# Designing a minibinder for chloramphenicol phosphotransferase

The target is chloramphenicol phosphotransferase from Alphaproteobacteria.

Target sequence: MSVSWRPDVMALVVILNGTTSAGKTSLARAIQEAALRPFLHVQMDDFLNMQPGWLKDHADGFVFLPVEGLTPPEVSVETGPFGKRLMDGMRRSVAAMAEAGLDLIVDDVWMGDGEQQEYRRLLNNHQPVFVGVHSALEVAEAREVARGDRDIGQARWQFSRVHVGAEYDLEVDTSQESPDVLARSLLDRLGL

Starting binder, 84 residues: MSRRENLSPEERRREKEKRLRQLEAAIAETREGIADFEAKRAEARAAGGSLPGYSAEKNAKTLRDLREHLEDLLARYREALASD

This is the structural model for those sequences.
């Protein structure tokens, strides 16, 4: 039985930040299935996939660039003006859904552009919960390789960057526990 | 970046154990990925095709990359096991 001690006017927004292939999607799905009330899953990739094809490898959007001379490989991302506007649009969309009374789980990857403060500002009338999603680097790399749909090296480049300056309410490590166990633990800590 | 110059012997031992567990998890994940990928390929071949969205070259590359990752992890594990 899910019990909310807060008025229905406040939406609960669980924001998962971590590298690509850190296990955010599996954790989000496990939370959705374990929770006794509906959570909608907002994925950064869904917003990226809204772009027209010609923008997906364009300097104004997102450009994935191999970092020369590194072994193991690293692939950086550079976000152009339209890419930044798209991510702002995603975070504003999260706020709009929260205003409509929807509880959310959001997959995000922070690049040090003030993303957390943007969420705090946009969700000031709601209940944002910031979750750091960690894994051992080599586990994230194994997941990246097994997917086969990403340039190898994205997780490695992101590993030292996406958590810098973040102030989390909760932190989880997907390399040591199953998504089901982590989801139950997280829900318990949220009183759900 | 973490620094080791101020760690006690006990703290160094705990960090080594943590690192070994991380590498063990990565090795297990990689072995499972290889097994899962090989099983899916065998099923697809039995049905007369390839994995959806995968060419013969892409299938071979993914499996090669997983096996190379496993070999690298095993080498790192041996090095970590031998460290003080």
């Amino acid at each position: 039985m899910s019990v909310s001690w807060r008025p229905d006017v406040m939406a609960l927004v669980v924001i998962l930040n971590g590298t690509t292939s850190a296990g955010k999607t599996s954790l989000a799905r496990a939370i959705q299935e374990a929770a006794l009330r509906p959570f909608l899953h907002v994925q950064m990739d869904d917003f990226l996939n809204m772009q027209p094809g010609w923008l997906k490898d364009h300097a104004d959007g997102f450009v994935f660039l191999p970092v020369e001379g590194l072994t193991p490989p690293e692939v950086s991302v550079e976000t152009g003006p339209f890419g930044k506007r798209l991510m702002d649009g995603m975070r504003r969309s999260v706020a709009a859904m929260a205003e409509a009374g929807l509880d959310l789980i959001v997959d995000d990857v922070w690049m040090g552009d003030g993303e957390q403060q943007e969420y705090r500002r946009l969700l000031n009338n709601h209940q944002p919960v910031f979750v750091g999603v960690h894994s051992a680097l080599e586990v994230a790399e194994a997941r990246e390789v097994a997917r086969g749909d990403r340039d190898i090296g994205q997780a490695r480049w992101q590993f030292s960057r996406v958590h810098v300056g973040a102030e989390y309410d909760l932190e989880v490590d997907t390399s040591q526990e199953s998504p089901d166990v982590l989801a139950r633990s997280l829900l318990d800590r949220l009183g759900l | 970046m973490s620094r080791r110059e101020n760690l006690s012997p006990e703290e160094r031992r705990r960090e080594k154990e943590k690192r070994l567990r991380q590498l063990e998890a990565a090795i297990a994940e990689t072995r499972e990925g290889i097994a899962d990928f090989e099983a899916k390929r065998a099923e697809a071949r039995a049905a007369g095709g390839s994995l959806p969205g995968y060419s013969a070259e892409k299938n071979a590359k993914t499996l090669r990359d997983l096996r190379e990752h496993l070999e690298d992890l095993l080498a790192r594990y041996r090095e970590a096991l031998a460290s003080d």

The site centres on a helical stretch of the target from E138 to R147, with P72, A136, I152, R156 and S175 nearby. The binder faces it with two helices. All structures and binding effects here come from computation rather than measurement and may be mistaken.

Each design makes one replacement in the current lead, which at first is the starting binder.

## 1. L23Q

What verdict would you give L23Q for predicted binding?

Result: Unfavourable; predicted binding goes down.

In helix 1, binder L23 rests against target E138. With glutamine, the binder cannot be placed reliably. Leucine probably covers the nonpolar part of the glutamate side chain better than a polar amide does. L23 stays.

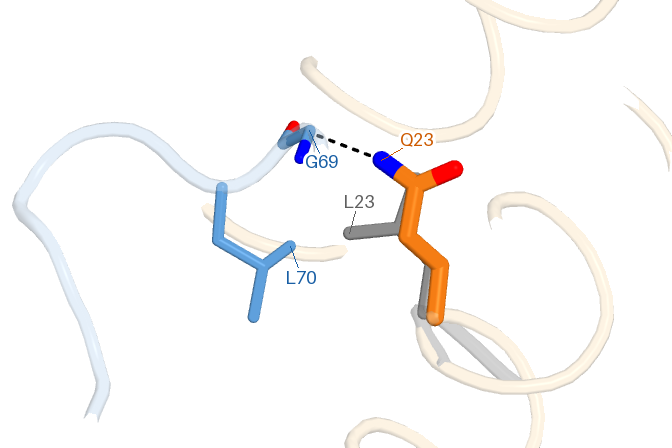
L23Q near target G69 and L70, with the old binder laid onto the new pose, the old side chain gray, the new one orange and target residues blue. Only one of the repeated predictions is pictured each time, with dashes for its possible hydrogen bonds; a bond that most other predictions lack is treated as absent in the text.

## 2. Q22Y

Would you classify Q22Y as affinity-enhancing, affinity-reducing or neutral in the model?

Result: Affinity-reducing, as modelled.

Binder Q22, in helix 1, lies against target A136. The tyrosine variant has no dependable binding geometry, perhaps because a rigid ring fits poorly beside this target loop. The current lead is unchanged.

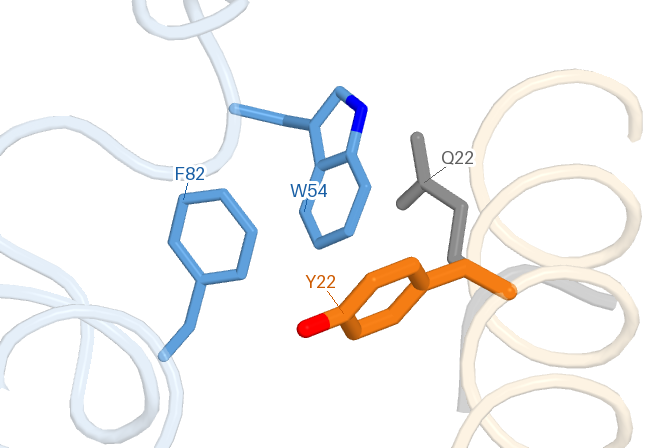
Q22Y with target W54 and F82, the old binder overlaid on the new pose.

## 3. D72Y

If the binder carries D72Y, does its predicted binding get stronger?

Result: Yes, it is predicted to get far stronger.

Binder D72, in helix 2, has no lasting contact with the target. Tyrosine reaches target P72 and hydrogen-bonds to target R156. Aromatic rings pair well with proline, and the hydroxyl offers arginine a partner, which plausibly explains the gain.

Some contacts disappear: binder E29 leaves target A142, binder Y54 loses its hydrogen bond to the backbone of target R147, and binder R76 loses its salt bridge to target E138. D72Y is carried forward.

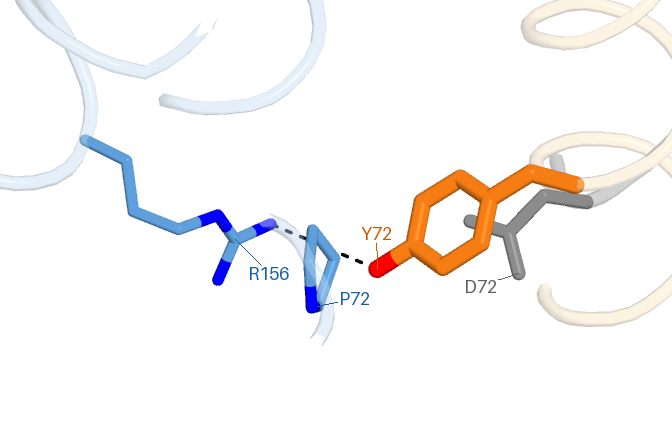
D72Y with target P72 and R156.

## 4. T30R

Is T30R bad news for predicted binding?

Result: Yes, predicted binding suffers badly.

Binder T30, in helix 1, only grazes target A142. Arginine leaves the binder's placement uncertain, suggesting too little room for a long, charged side chain against the target helix. T30 stays.

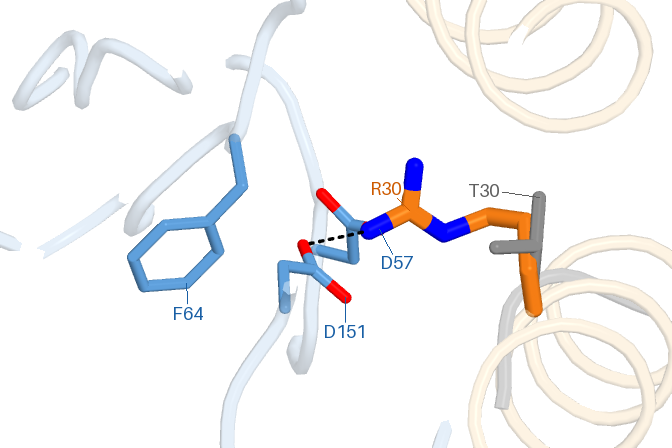
T30R with target D57, F64 and D151, the old binder overlaid on the new pose.

## 5. A25W

Do you expect A25W to hold the target more firmly than the current lead does?

Result: No, far less firmly in the prediction.

Binder A25, in helix 1, lightly brushes target V139 and S175. No trustworthy arrangement emerges with tryptophan, whose double ring may crowd this spot. Alanine is retained.

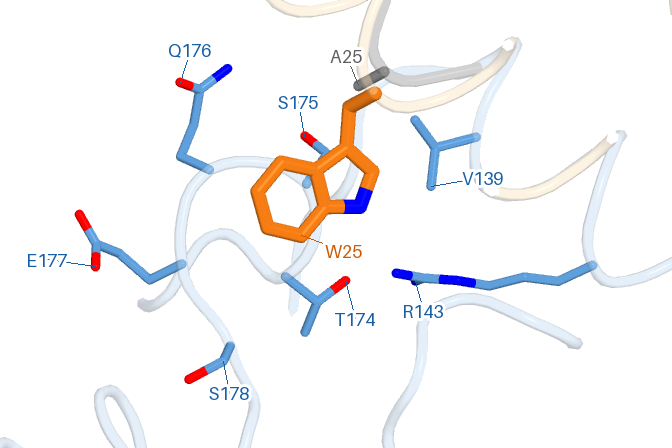
A25W with target V139, R143 and T174 through S178.

## 6. L73Y

Is the target predicted to be bound less tightly after L73Y?

Result: Yes, the model has it bound far less tightly.

Binder L73, in helix 2, sits against target E138. With tyrosine, the modelled complex becomes unreliable. Binder R19, L23 and A26 also surround that glutamate, so a larger side chain may not fit. The replacement is dropped.

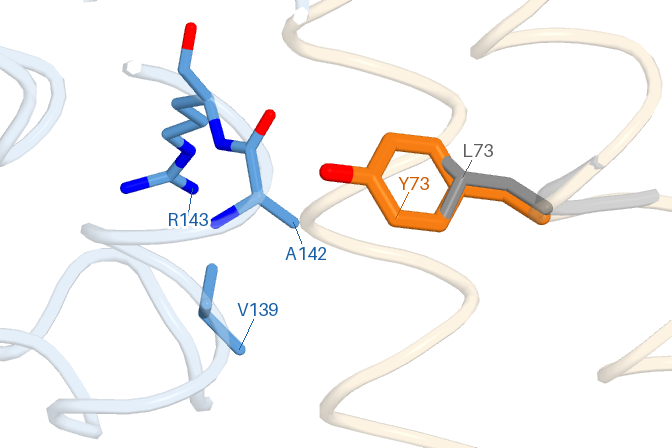
L73Y with target V139, A142 and R143, the old binder overlaid on the new pose.

## 7. Q22E

What is your verdict on Q22E for computed binding?

Result: Favourable; computed binding goes up.

Glutamate keeps the contact that binder Q22 makes with target A136, and farther along helix 1, binder F37 now meets target A146. Unlike tyrosine, glutamate preserves glutamine's shape, though the contacts do not show why its charge would help. Q22E joins D72Y in the current lead.

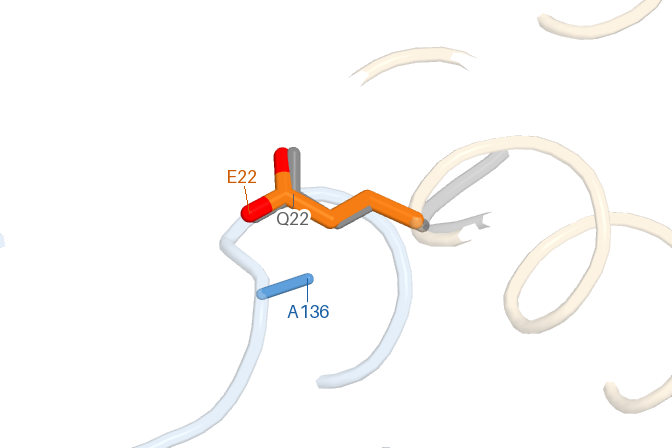
Q22E with target A136.

## 8. Y72M

Is Y72M modelled as affinity-enhancing, affinity-reducing or neutral?

Result: Strongly affinity-reducing in the model.

Methionine keeps neither the tyrosine's contact with target P72 nor its hydrogen bond to target R156, and binder D65 separates from target I152. Binder R76 regains its salt bridge to target E138 but also approaches the like-charged target R156. Apparently, being nonpolar is not enough at this position. Y72 stays.

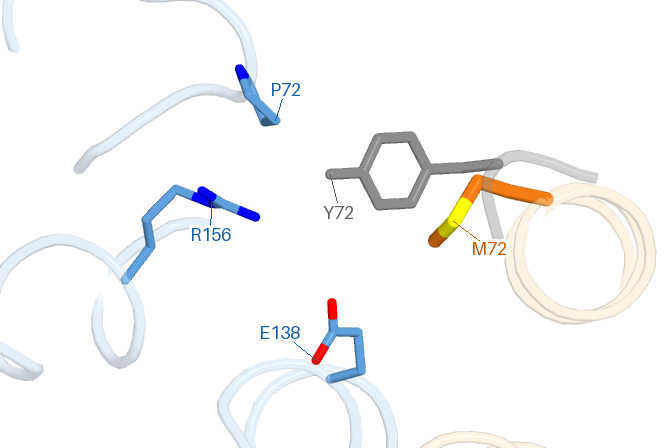
Y72M with target P72, E138 and R156.

## 9. A25F

With A25F, does modelled binding get stronger?

Result: No, it is predicted to weaken instead.

Binder A25 skims target V139, S175 and Q176, whereas phenylalanine presses against V139 and S175. However, binder E22 now lies near target D173, another negative charge. That repulsion or the ring's bulk may outweigh the added contact; bulk would also account for A25W. Alanine remains.

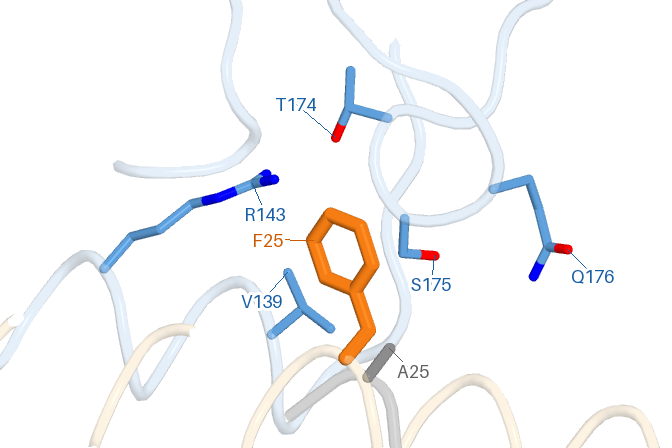
A25F with target V139, R143, T174, S175 and Q176.

## 10. F37R

Does F37R spell bad news for computed binding?

Result: No, good news: computed binding rises.

Binder F37, in helix 1, leans on target A146. Arginine instead hydrogen-bonds to the backbone of target A146 and R147. Carbonyl oxygens are exposed at a helix's C-terminal end, so a positively charged donor probably suits this spot. F37R enters the current lead.

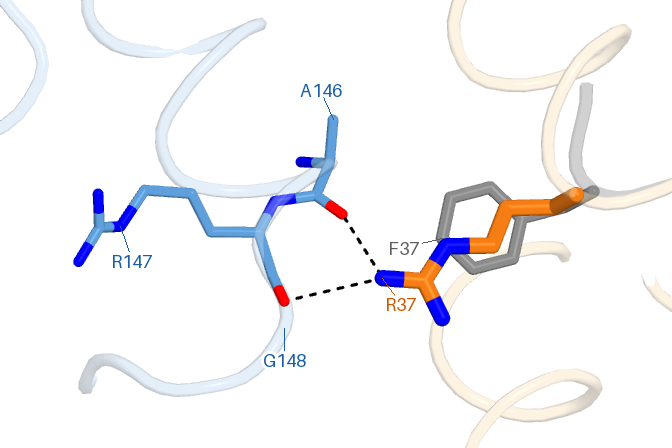
F37R with target A146, R147 and G148.

## 11. S50R

Do you expect S50R to leave the target bound more firmly?

Result: No, about as firmly in the model.

Binder position 50 lies in a loop, where neither serine nor arginine engages the target consistently. The added charge seems to find no partner, and S50 is kept.

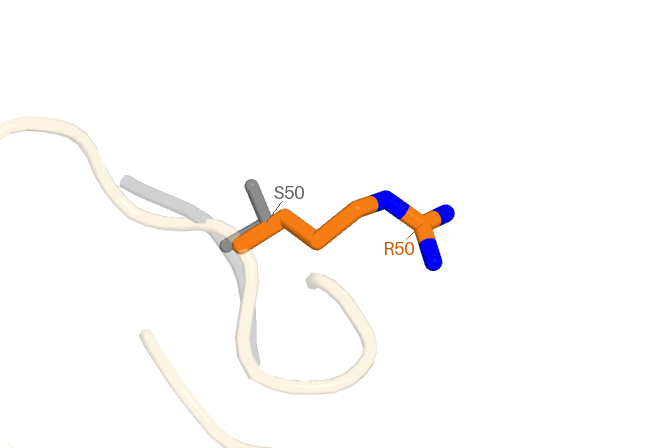
S50R, with no target residue near enough to draw.

## 12. H69M

Is the target predicted to be held less tightly after H69M?

Result: No, the prediction is about equally tight binding.

Binder H69, in helix 2, touches target E141 and A142, while methionine keeps only the E141 contact. The histidine ring appears dispensable in this setting, but without a gain the current lead stands.

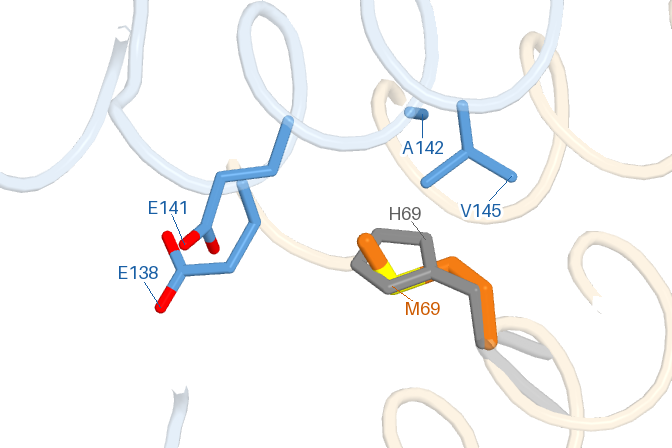
H69M with target E138, E141, A142 and V145.

## 13. H69N

What verdict does H69N earn for predicted binding?

Result: Neutral; predicted binding is essentially flat.

The shorter asparagine trades histidine's contacts with target E141 and A142 for a faint touch on target A142 and V145. Together with H69M, this suggests a tolerant position. H69 stays.

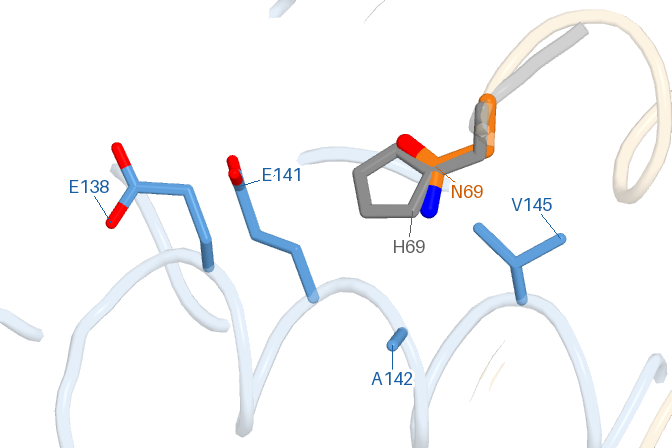
H69N with target E138, E141, A142 and V145.

## 14. E43A

Would you class E43A as enhancing, reducing or neutral for predicted affinity?

Result: Neutral, as computed.

Binder E43, in helix 1, makes no persistent target contact, and neither does alanine. The removed charge probably lies too far from the interface to matter. E43 is retained.

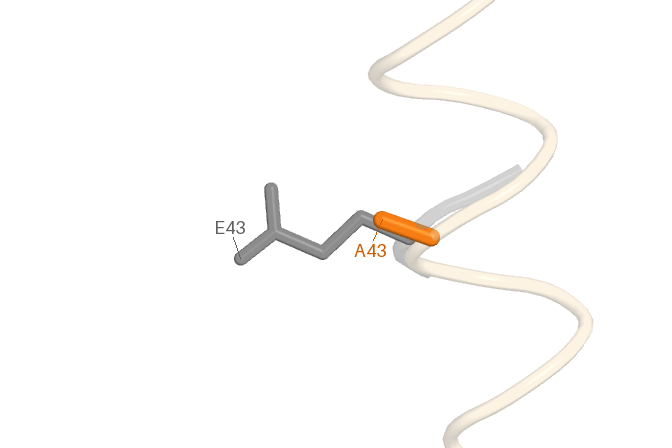
E43A, with no target residue within drawing range.

## 15. L73V

If the binder carries L73V, does computed binding strengthen?

Result: Yes, it is predicted to get stronger.

Valine maintains leucine's contact with target E138. Meanwhile, binder E29 returns to target A142, and binder H69 regains a hydrogen bond to the backbone of target E138. A smaller side chain may let the helices settle closer, a reading that also fits L73Y. L73V is carried forward.

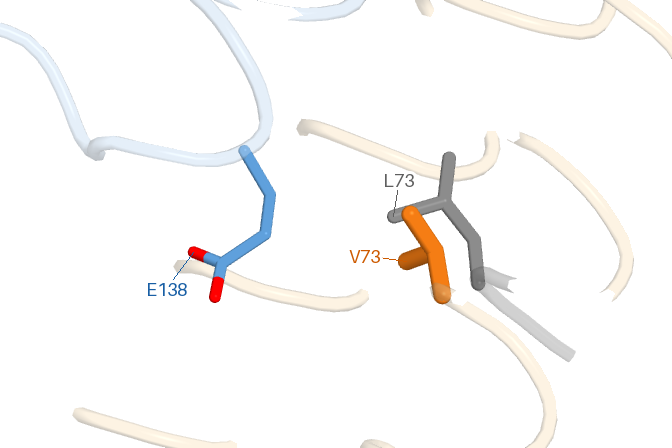
L73V with target E138.

## 16. N6R

Is N6R bad news for modelled binding?

Result: No, it is neutral news in the model.

Binder N6 sits in a loop near the N-terminus. Neither it nor arginine forms a stable target contact, which likely explains the flat response. N6 stays.

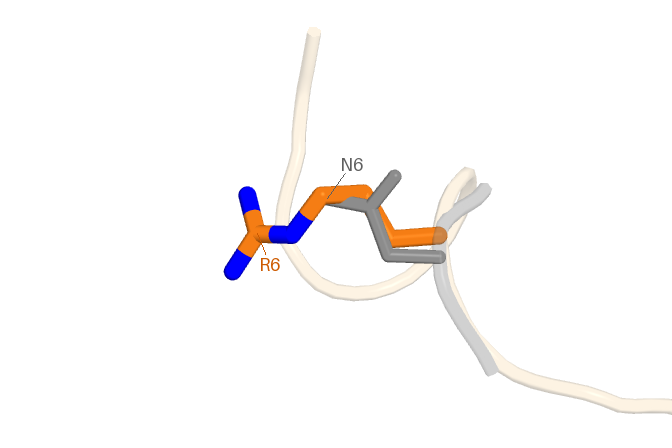
N6R, with no target residue close enough to show.

## What this target wants from a binder

The best design overall is Q22E+F37R+D72Y+L73V. It is predicted to bind far better than the start, and its interface is modelled with confidence.

Final sequence: MSRRENLSPEERRREKEKRLRELEAAIAETREGIADREAKRAEARAAGGSLPGYSAEKNAKTLRDLREHLEYVLARYREALASD

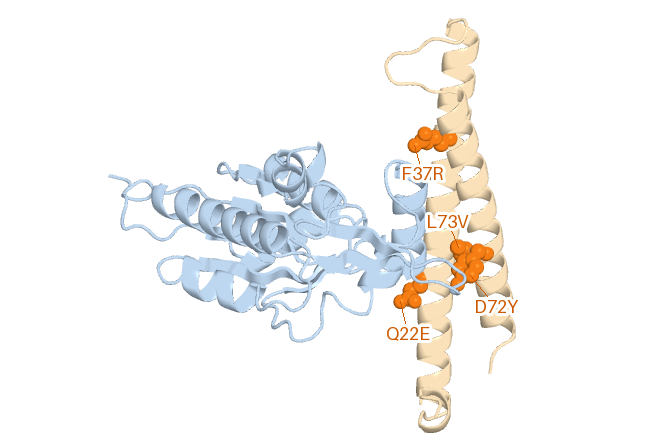
The whole final complex, with the target pale blue, the binder pale orange and side chains that differ from the start as orange spheres.

The predictions favour two binder helices lying along the target's E138–R147 stretch. On helix 1, binder R19 and E29 form salt bridges to target E138 and R143 respectively, while binder L23 and A26 together cover target E138 and V139. On helix 2, binder T62, D65 and L66 meet the patch of target V145, A146 and I152. Of these positions, only 23 is varied here, and leucine is favoured over glutamine.

The largest predicted gain comes from tyrosine at binder position 72, reaching target P72 and R156. The predictions also favour arginine at binder position 37 for the backbone at the target helix's end, glutamate at 22 beside target A136, and compact valine at 73 against target E138.

They argue against bulk where the fit seems close: aromatic rings at binder positions 22, 25 and 73, and arginine at 30. Binder position 69 tolerates methionine or asparagine, and the replacements at 6, 43 and 50, which lack target contacts, bring no predicted benefit.